# Which side chains suit a Rap1a immunity domain?

How does a small helical protein grip a surface that is greasy in the middle and charged at the edges? The target is a Rap1a immunity protein domain-containing protein from Pseudomonadota. Its site offers Leu, Met and Tyr side chains on helices, with acidic and basic residues among them, beside a loop with exposed backbone. A binder must cover the grease, match the charges and satisfy that loop. Structures and binding changes alike are computer predictions here; nothing is measured at the bench.

Target sequence: MKQVIGAATGLLISCSLVIAQEPPPHPILTKEQFLSYSAGAIVAGMYCEKLELNGDFFAGYEYGTGISPSLDPYFRSEMKRLEKEAKGDLKSYCSLARLMFYKANKPKPLVAPLLIDKP

Starting binder, the incumbent at the outset: QPPPFSEKDLEEIAEAAQSMEDSGSLIRLLRFLQRLVDENPDSPFSFFFRIMIDRVRSLIEAAEAQQ

Structure prediction before any mutation:
Amino acid sequence: MKQVIGAATGLLISCSLVIAQEPPPHPILTKEQFLSYSAGAIVAGMYCEKLELNGDFFAGYEYGTGISPSLDPYFRSEMKRLEKEAKGDLKSYCSLARLMFYKANKPKPLVAPLLIDKP
Amino acid sequence: QPPPFSEKDLEEIAEAAQSMEDSGSLIRLLRFLQRLVDENPDSPFSFFFRIMIDRVRSLIEAAEAQQ
């Protein structure tokens, strides 16, 4: 009769912790890496069919790191360069960006979940 | 100009990415990506391959730290 109820309650609490919402992204990238990945994903969201930027990821990353890509001159120059590359070979660009950034890739995107399905 | 990679190459990268916690699979992927960069140094897509290389190196370090 001892505490079988307590063990079941403990398991439920553990399950609740596992079910807890996705933790905010943490900094595993240098500033330059994040700015470059952001530029790559944003250009893909602009030009690749059925893809858009994962706003939840960017909000979480900015919260966790304090980095905002839109204000950075390096980010702006990367945007211009990648835009030129995407226009030069869009099919290849979108295939790479999808592999690297598409959140629903199985088991997960190679680099970061920066792109999602456009509604 | 033709891309420096084929659809088969993309399939190989995607398959290797399914084993992101396995350092052996990641090391093979790293070497494959490095070969793509070495064979196509002037490709506009070498930027993406270098990003993937940096990421895969980090994943290898994480996988080996958990051994």

## F5M + L10I + L59I

Is the F5M + L10I + L59I variant predicted to bind the target more tightly than the incumbent does? In the incumbent, binder Phe5, in the N-terminal loop, packs against target Ser92 and Leu96. Leu10, in helix 1, also rests on Leu96, while Leu59, in helix 3, only grazes Leu110.

No, it is predicted to bind less tightly, so the incumbent stays. The candidate's pose is too uncertain to read new contacts. All three replacements remain nonpolar, so loss of greasiness does not explain the result.

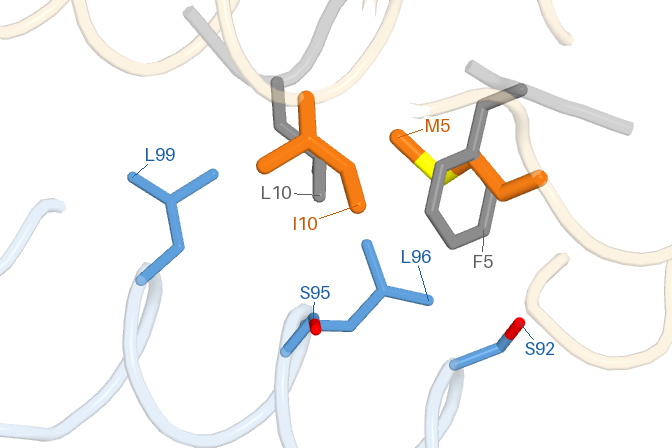
Close-up of F5M and L10I laid onto the earlier pose, with old side chains gray, new ones orange and target Ser92, Ser95, Leu96 and Leu99 blue. Each close-up shows one of several predicted models, with close polar atoms joined by dashes; a bond that most other predictions lack is treated as absent in the text.

## A17P + F47N + F48M

Should I expect A17P + F47N + F48M to boost predicted binding? Binder Ala17, in helix 1, lightly touches target Pro107 and Leu110. In helix 3, Phe47 packs on Ser36, Arg81 and Leu82, and Phe48 on Tyr93, Leu96 and Met100.

No, a decline is predicted, and the incumbent is kept. No reliable pose emerges, so the contacts cannot say which of the three substitutions does the harm.

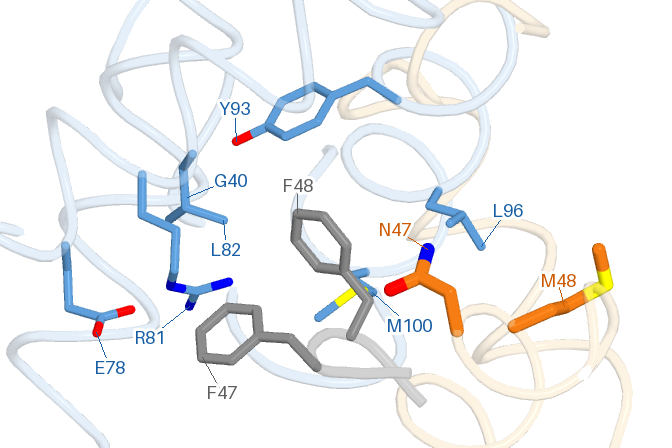
Close-up of F47N and F48M laid onto the earlier pose, with target Gly40, Glu78, Arg81, Leu82, Tyr93, Leu96 and Met100.

## R55Y

Does R55Y make the modelled association less stable? Binder Arg55, in helix 3, packs on target Leu110 and Val111, and its side chain hydrogen-bonds to the backbone of Leu110.

Yes, the complex is predicted to be less stable, and Arg55 stays. The new contacts are not modelled with confidence. Tyr lacks Arg's positive charge, which probably weakens the hold on the loop's backbone.

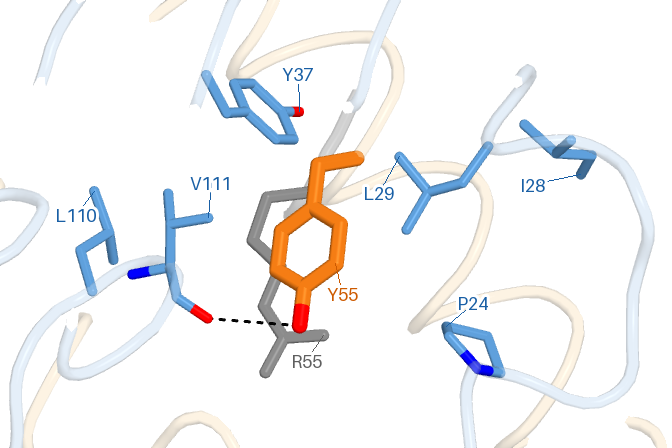
Close-up of R55Y with target Pro24, Ile28, Leu29, Tyr37, Leu110 and Val111.

## I51N

Is the I51N variant predicted to gain or lose affinity? Binder Ile51, in helix 3, sits against target Tyr37, Met100 and Val111.

It is predicted to lose affinity, so Ile51 remains. The candidate's pose is unclear, but this is a lone substitution, so the loss belongs to it. The likely reason is polarity: Asn puts a polar group among largely nonpolar neighbours.

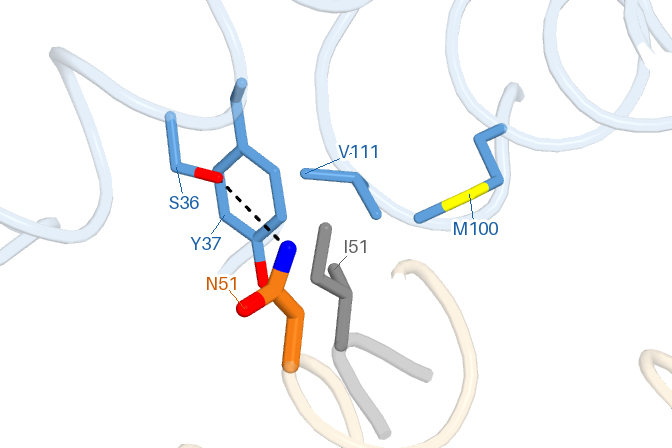
Close-up of I51N with target Ser36, Tyr37, Met100 and Val111.

## F48L

I'm tempted to drop F48L from the panel. Would that mean missing a better predicted binder? Binder Phe48 still packs on target Tyr93, Leu96 and Met100.

Yes, keep it: much better binding is predicted, and F48L becomes the incumbent. Leu48 holds all three neighbours and adds Leu82, while its backbone hydrogen-bonds to Glu85, as do those of Ser46 and Phe47. Phe45 also reaches Glu85. Some packing is lost, including Ile51 on Val111. Leu is smaller than Phe yet still nonpolar, which probably suits this pocket.

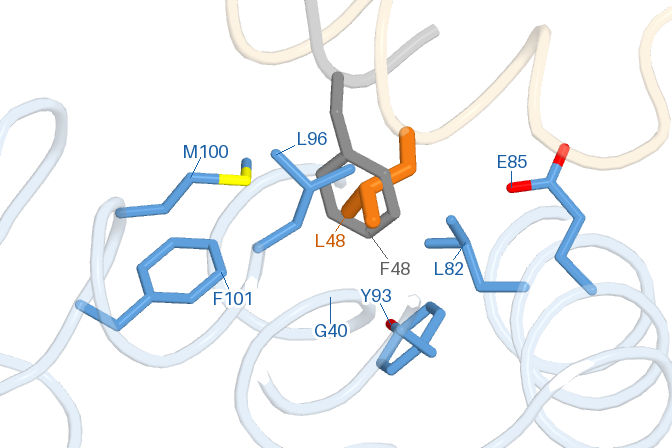
Close-up of F48L with target Gly40, Leu82, Glu85, Tyr93, Leu96, Met100 and Phe101.

## M20R + R50Y

How would one characterise the effect of M20R + R50Y on predicted binding? Binder Met20, in a loop, packs on target Lys108 and Leu110. Arg50, in helix 3, forms a salt bridge with Glu78.

Unfavourable: binding is predicted to suffer badly, and neither substitution is kept. Arg20 still packs on Lys108 and hydrogen-bonds to the backbone of Pro109 and Leu110, but Tyr50 finds no steady partner. Losing the charge pair with Glu78 is a likely contributor, though the two changes are not separated.

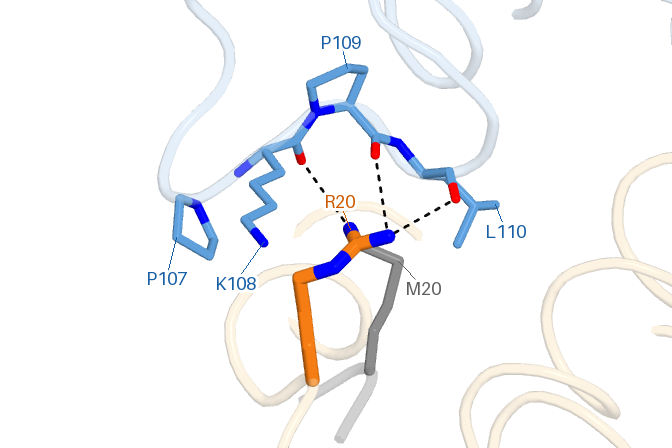
Close-up of M20R with target Pro107, Lys108, Pro109 and Leu110.

## E7D + F45N

Is E7D + F45N predicted to bind more tightly than the incumbent? Binder Glu7, in helix 1, has no steady target contact at this stage. Phe45, in the loop before helix 3, packs on target Glu85, Asp89, Ser92, Tyr93 and Leu96.

No, far less tightly, by prediction; the incumbent holds. The pose cannot be trusted in detail. Asn is smaller and more polar than Phe, so it probably covers Tyr93 and Leu96 poorly, but E7D is not tested apart.

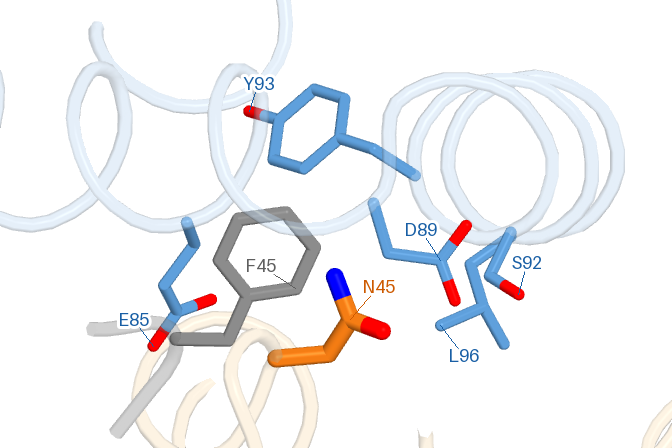
Close-up of F45N with target Glu85, Asp89, Ser92, Tyr93 and Leu96.

## P44K + S46K + F47H

Should I expect P44K + S46K + F47H to boost predicted binding? Binder Pro44 barely reaches target Glu85. Ser46 offers that residue a backbone hydrogen bond, and Phe47 does too while packing on Arg81, Leu82 and Glu85.

Yes, a boost is predicted, and all three substitutions are carried forward. Lys44 now packs on Asp89 and forms a salt bridge with it. Both backbone bonds to Glu85 persist, and His47 keeps Arg81 and Glu85 but gives up Leu82. The new pairing of opposite charges probably helps, though the trio shares the credit.

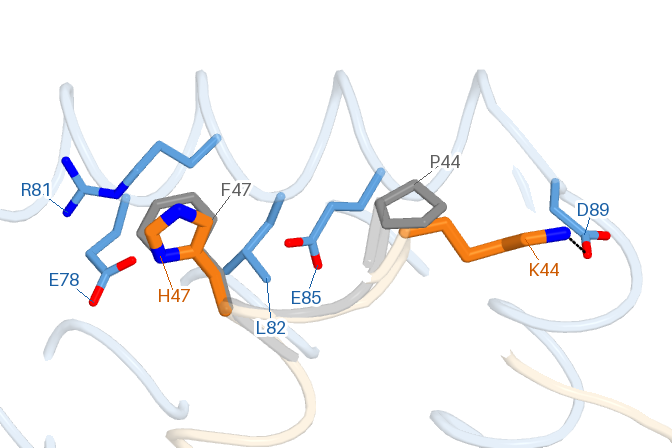
Close-up of P44K and F47H with target Glu78, Arg81, Leu82, Glu85 and Asp89.

## M20I + F45K + H47W

Does M20I + F45K + H47W make the modelled association less stable? Binder Met20 packs along target Pro107, Lys108, Pro109 and Leu110. Phe45 covers Glu85, Asp89, Ser92, Tyr93 and Leu96, and His47 lies on Arg81 and Glu85.

Yes, it is predicted to be much less stable, so the incumbent is unchanged. The candidate's contacts cannot be read. Lys45 places a charge where an aromatic ring covered Tyr93 and Leu96, a plausible cause that the other two substitutions leave unproven.

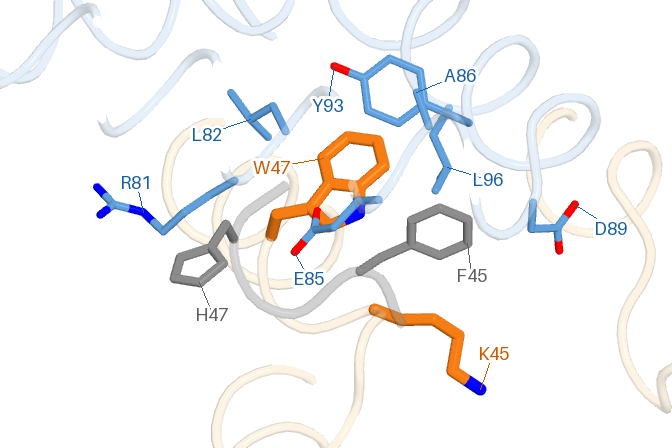
Close-up of F45K and H47W laid onto the earlier pose, with target Arg81, Leu82, Glu85, Ala86, Asp89, Tyr93 and Leu96.

## F5L + M52L

Is F5L + M52L predicted to gain or lose affinity? Binder Phe5 packs on target Ser92 and Leu96; Met52, in helix 3, packs on Met100 and Leu110.

It is predicted to lose affinity, and both original residues stay. Leu52 keeps both of Met52's contacts, but Leu5 keeps only Leu96. Elsewhere, Arg55 loses its hydrogen bond to the Leu110 backbone. Leu's smaller side chain may explain the thinner cover at position 5.

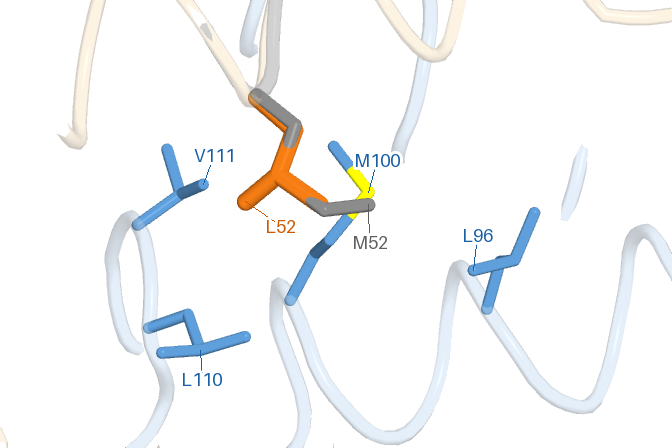
Close-up of M52L with target Leu96, Met100, Leu110 and Val111.

## E21K + F45W + R50Q

Would dropping E21K + F45W + R50Q from the panel mean missing a better predicted binder? Binder Glu21, in a loop, scarcely meets target Lys108. Phe45 keeps its broad packing from Glu85 to Leu96, and Arg50 pairs with Glu78, although Arg81 lies close by.

No, drop it: a large decline is predicted, and the incumbent stands. The pose is unresolved. Neutral Gln cannot replace Arg50's salt bridge, a probable part of the loss, but three changes are entangled.

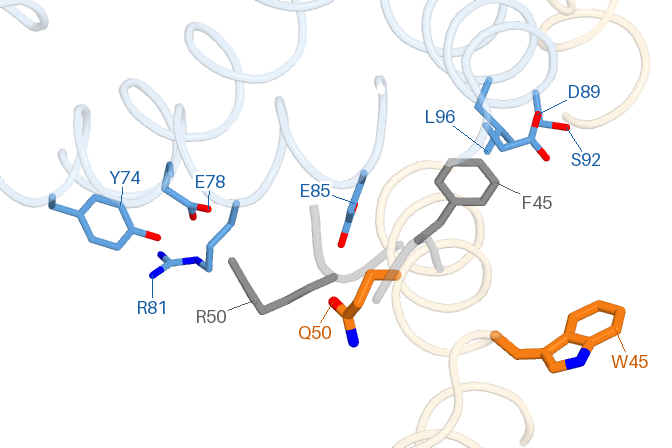
Close-up of F45W and R50Q laid onto the earlier pose, with target Tyr74, Glu78, Arg81, Glu85, Asp89, Ser92 and Leu96.

## E7K + F45K + L48M

What effect is E7K + F45K + L48M predicted to have on binding? Binder Glu7 now forms a salt bridge with target Lys91. Phe45 spans Glu85 to Leu96, and Leu48 packs on Leu82, Tyr93, Leu96 and Met100.

Unfavourable: binding is predicted to suffer heavily, and nothing is adopted. No contacts can be assigned with confidence. Lys7 would face Lys91 with like charge, which may contribute, but the substitutions are not separated.

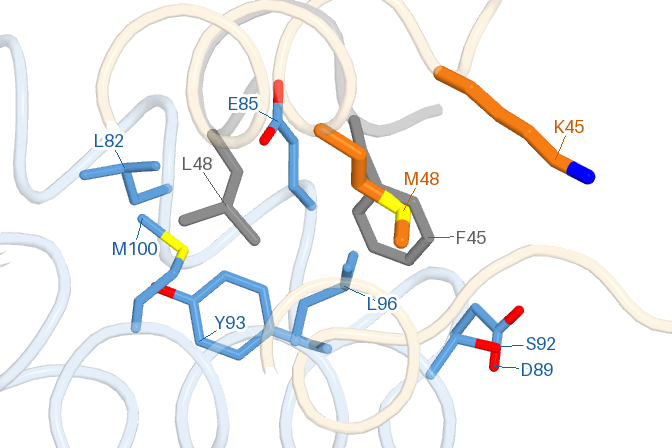
Close-up of F45K and L48M laid onto the earlier pose, with target Leu82, Glu85, Asp89, Ser92, Tyr93, Leu96 and Met100.

## E21Q + F49S + L59W

Is E21Q + F49S + L59W predicted to bind more tightly than the incumbent? Binder Phe49, in helix 3, packs on target Leu96, whereas Glu21 and Leu59 make only slight contact with Lys108 and Leu110.

No, it is predicted to bind far less tightly, and the incumbent remains. The interface is not clearly modelled. Small, polar Ser probably leaves Leu96 less covered, though the blame cannot be divided.

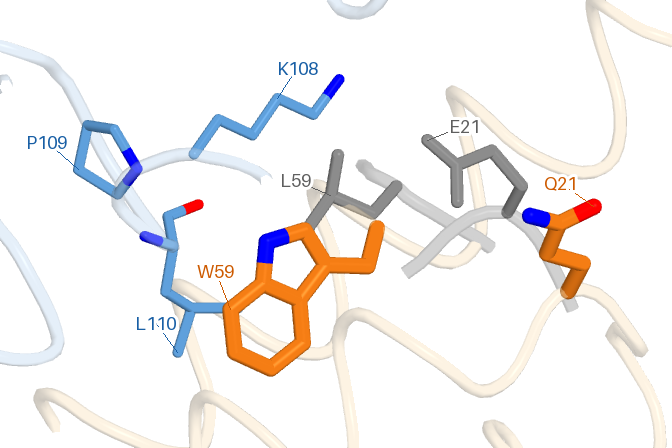
Close-up of E21Q and L59W laid onto the earlier pose, with target Lys108, Pro109 and Leu110.

## M20V + R55P + L59A

Should I expect M20V + R55P + L59A to boost predicted binding? Binder Met20 packs along target residues Pro107 to Leu110. Arg55 packs on Val111 and hydrogen-bonds to the backbone of Leu110 and Val111. Leu59 just brushes Leu110.

No, a steep decline is predicted; all three are rejected. The new pose is unreliable. Pro has no polar side-chain group to replace Arg55's hydrogen bonds, a likely factor among three changes.

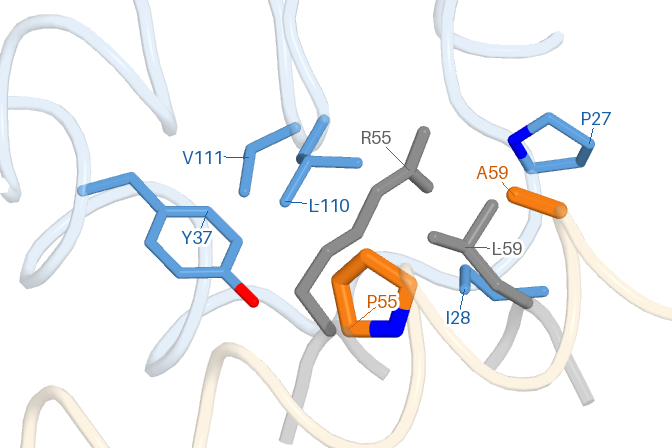
Close-up of R55P and L59A with target Pro27, Ile28, Tyr37, Leu110 and Val111.

## K44R + K46H

Does K44R + K46H make the modelled association less stable? Binder Lys44 packs on target Asp89 and forms a salt bridge with it; Lys46 contributes a backbone hydrogen bond to Glu85.

No, the complex is predicted to become more stable, and both substitutions join the incumbent. Arg44 retains the salt bridge, while His46 only skims Glu85. These contacts do not explain the gain, and neither change is isolated.

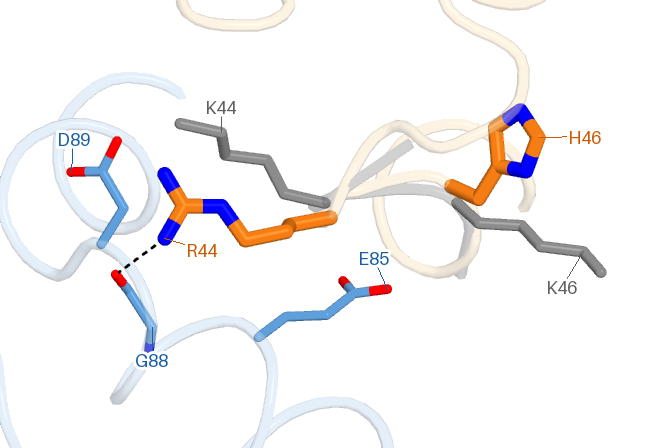
Close-up of K44R and K46H with target Glu85, Gly88 and Asp89.

## E12K + A17G + R44K

Is E12K + A17G + R44K predicted to gain or lose affinity? Binder Glu12, in helix 1, has no steady target contact. Ala17 lightly touches target Pro107 and Leu110, and Arg44 holds its salt bridge with Asp89.

It is predicted to lose much affinity, so the incumbent is retained. Lys12 still touches nothing steadily, and Gly17 keeps only a light touch on Pro107. Lys44 drifts to slight contact with Glu85 and Gly88. The lost charge pair probably hurts, yet Lys44 made that pair in an earlier incumbent, so Lys itself is not ruled out.

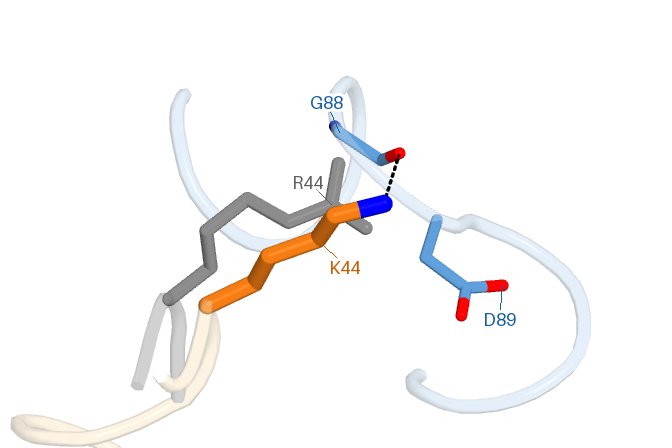
Close-up of R44K with target Gly88 and Asp89.

## The final incumbent

The best design overall carries P44R, S46H, F47H and F48L, and is predicted to bind far better than the start.

Final sequence: QPPPFSEKDLEEIAEAAQSMEDSGSLIRLLRFLQRLVDENPDSRFHHLFRIMIDRVRSLIEAAEAQQ

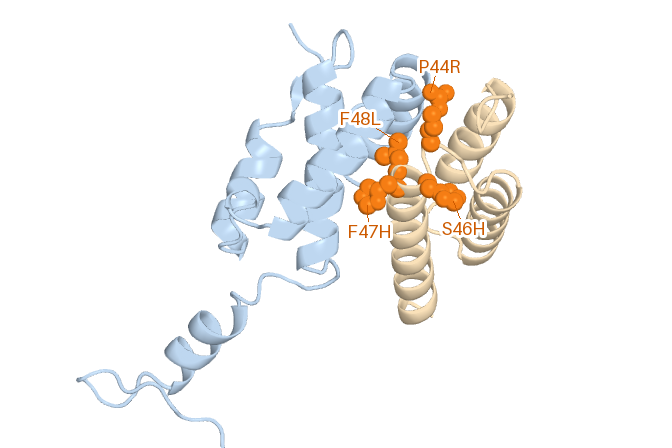
The whole final complex, with the target pale blue, the binder pale orange and side chains that differ from the start as orange spheres.

## What does this target want from a binder?

The predictions favor a nonpolar core in helix 3. Leu48 is the best-supported choice, because F48L was tested alone; Ile51 should also stay nonpolar, since Asn alone weakens the predicted binding. Phe45 looks worth keeping: Asn, Lys and Trp all accompany large predicted declines, though always alongside other changes. Phe5, Phe49 and Met20 merit similar, tentative caution.

At the charged edge, a basic residue at 44 suits Asp89, with Arg versus Lys unsettled. Arg50 suits Glu78, though its replacements were never tested alone. Arg55 should keep its grip on the Leu110 loop backbone, as the lone change to Tyr suggests. His is acceptable at 46 and 47, but its own contribution is unknown. Above all, the predictions favor avoiding polar intrusions at position 51 and casual loss of the charge pairs.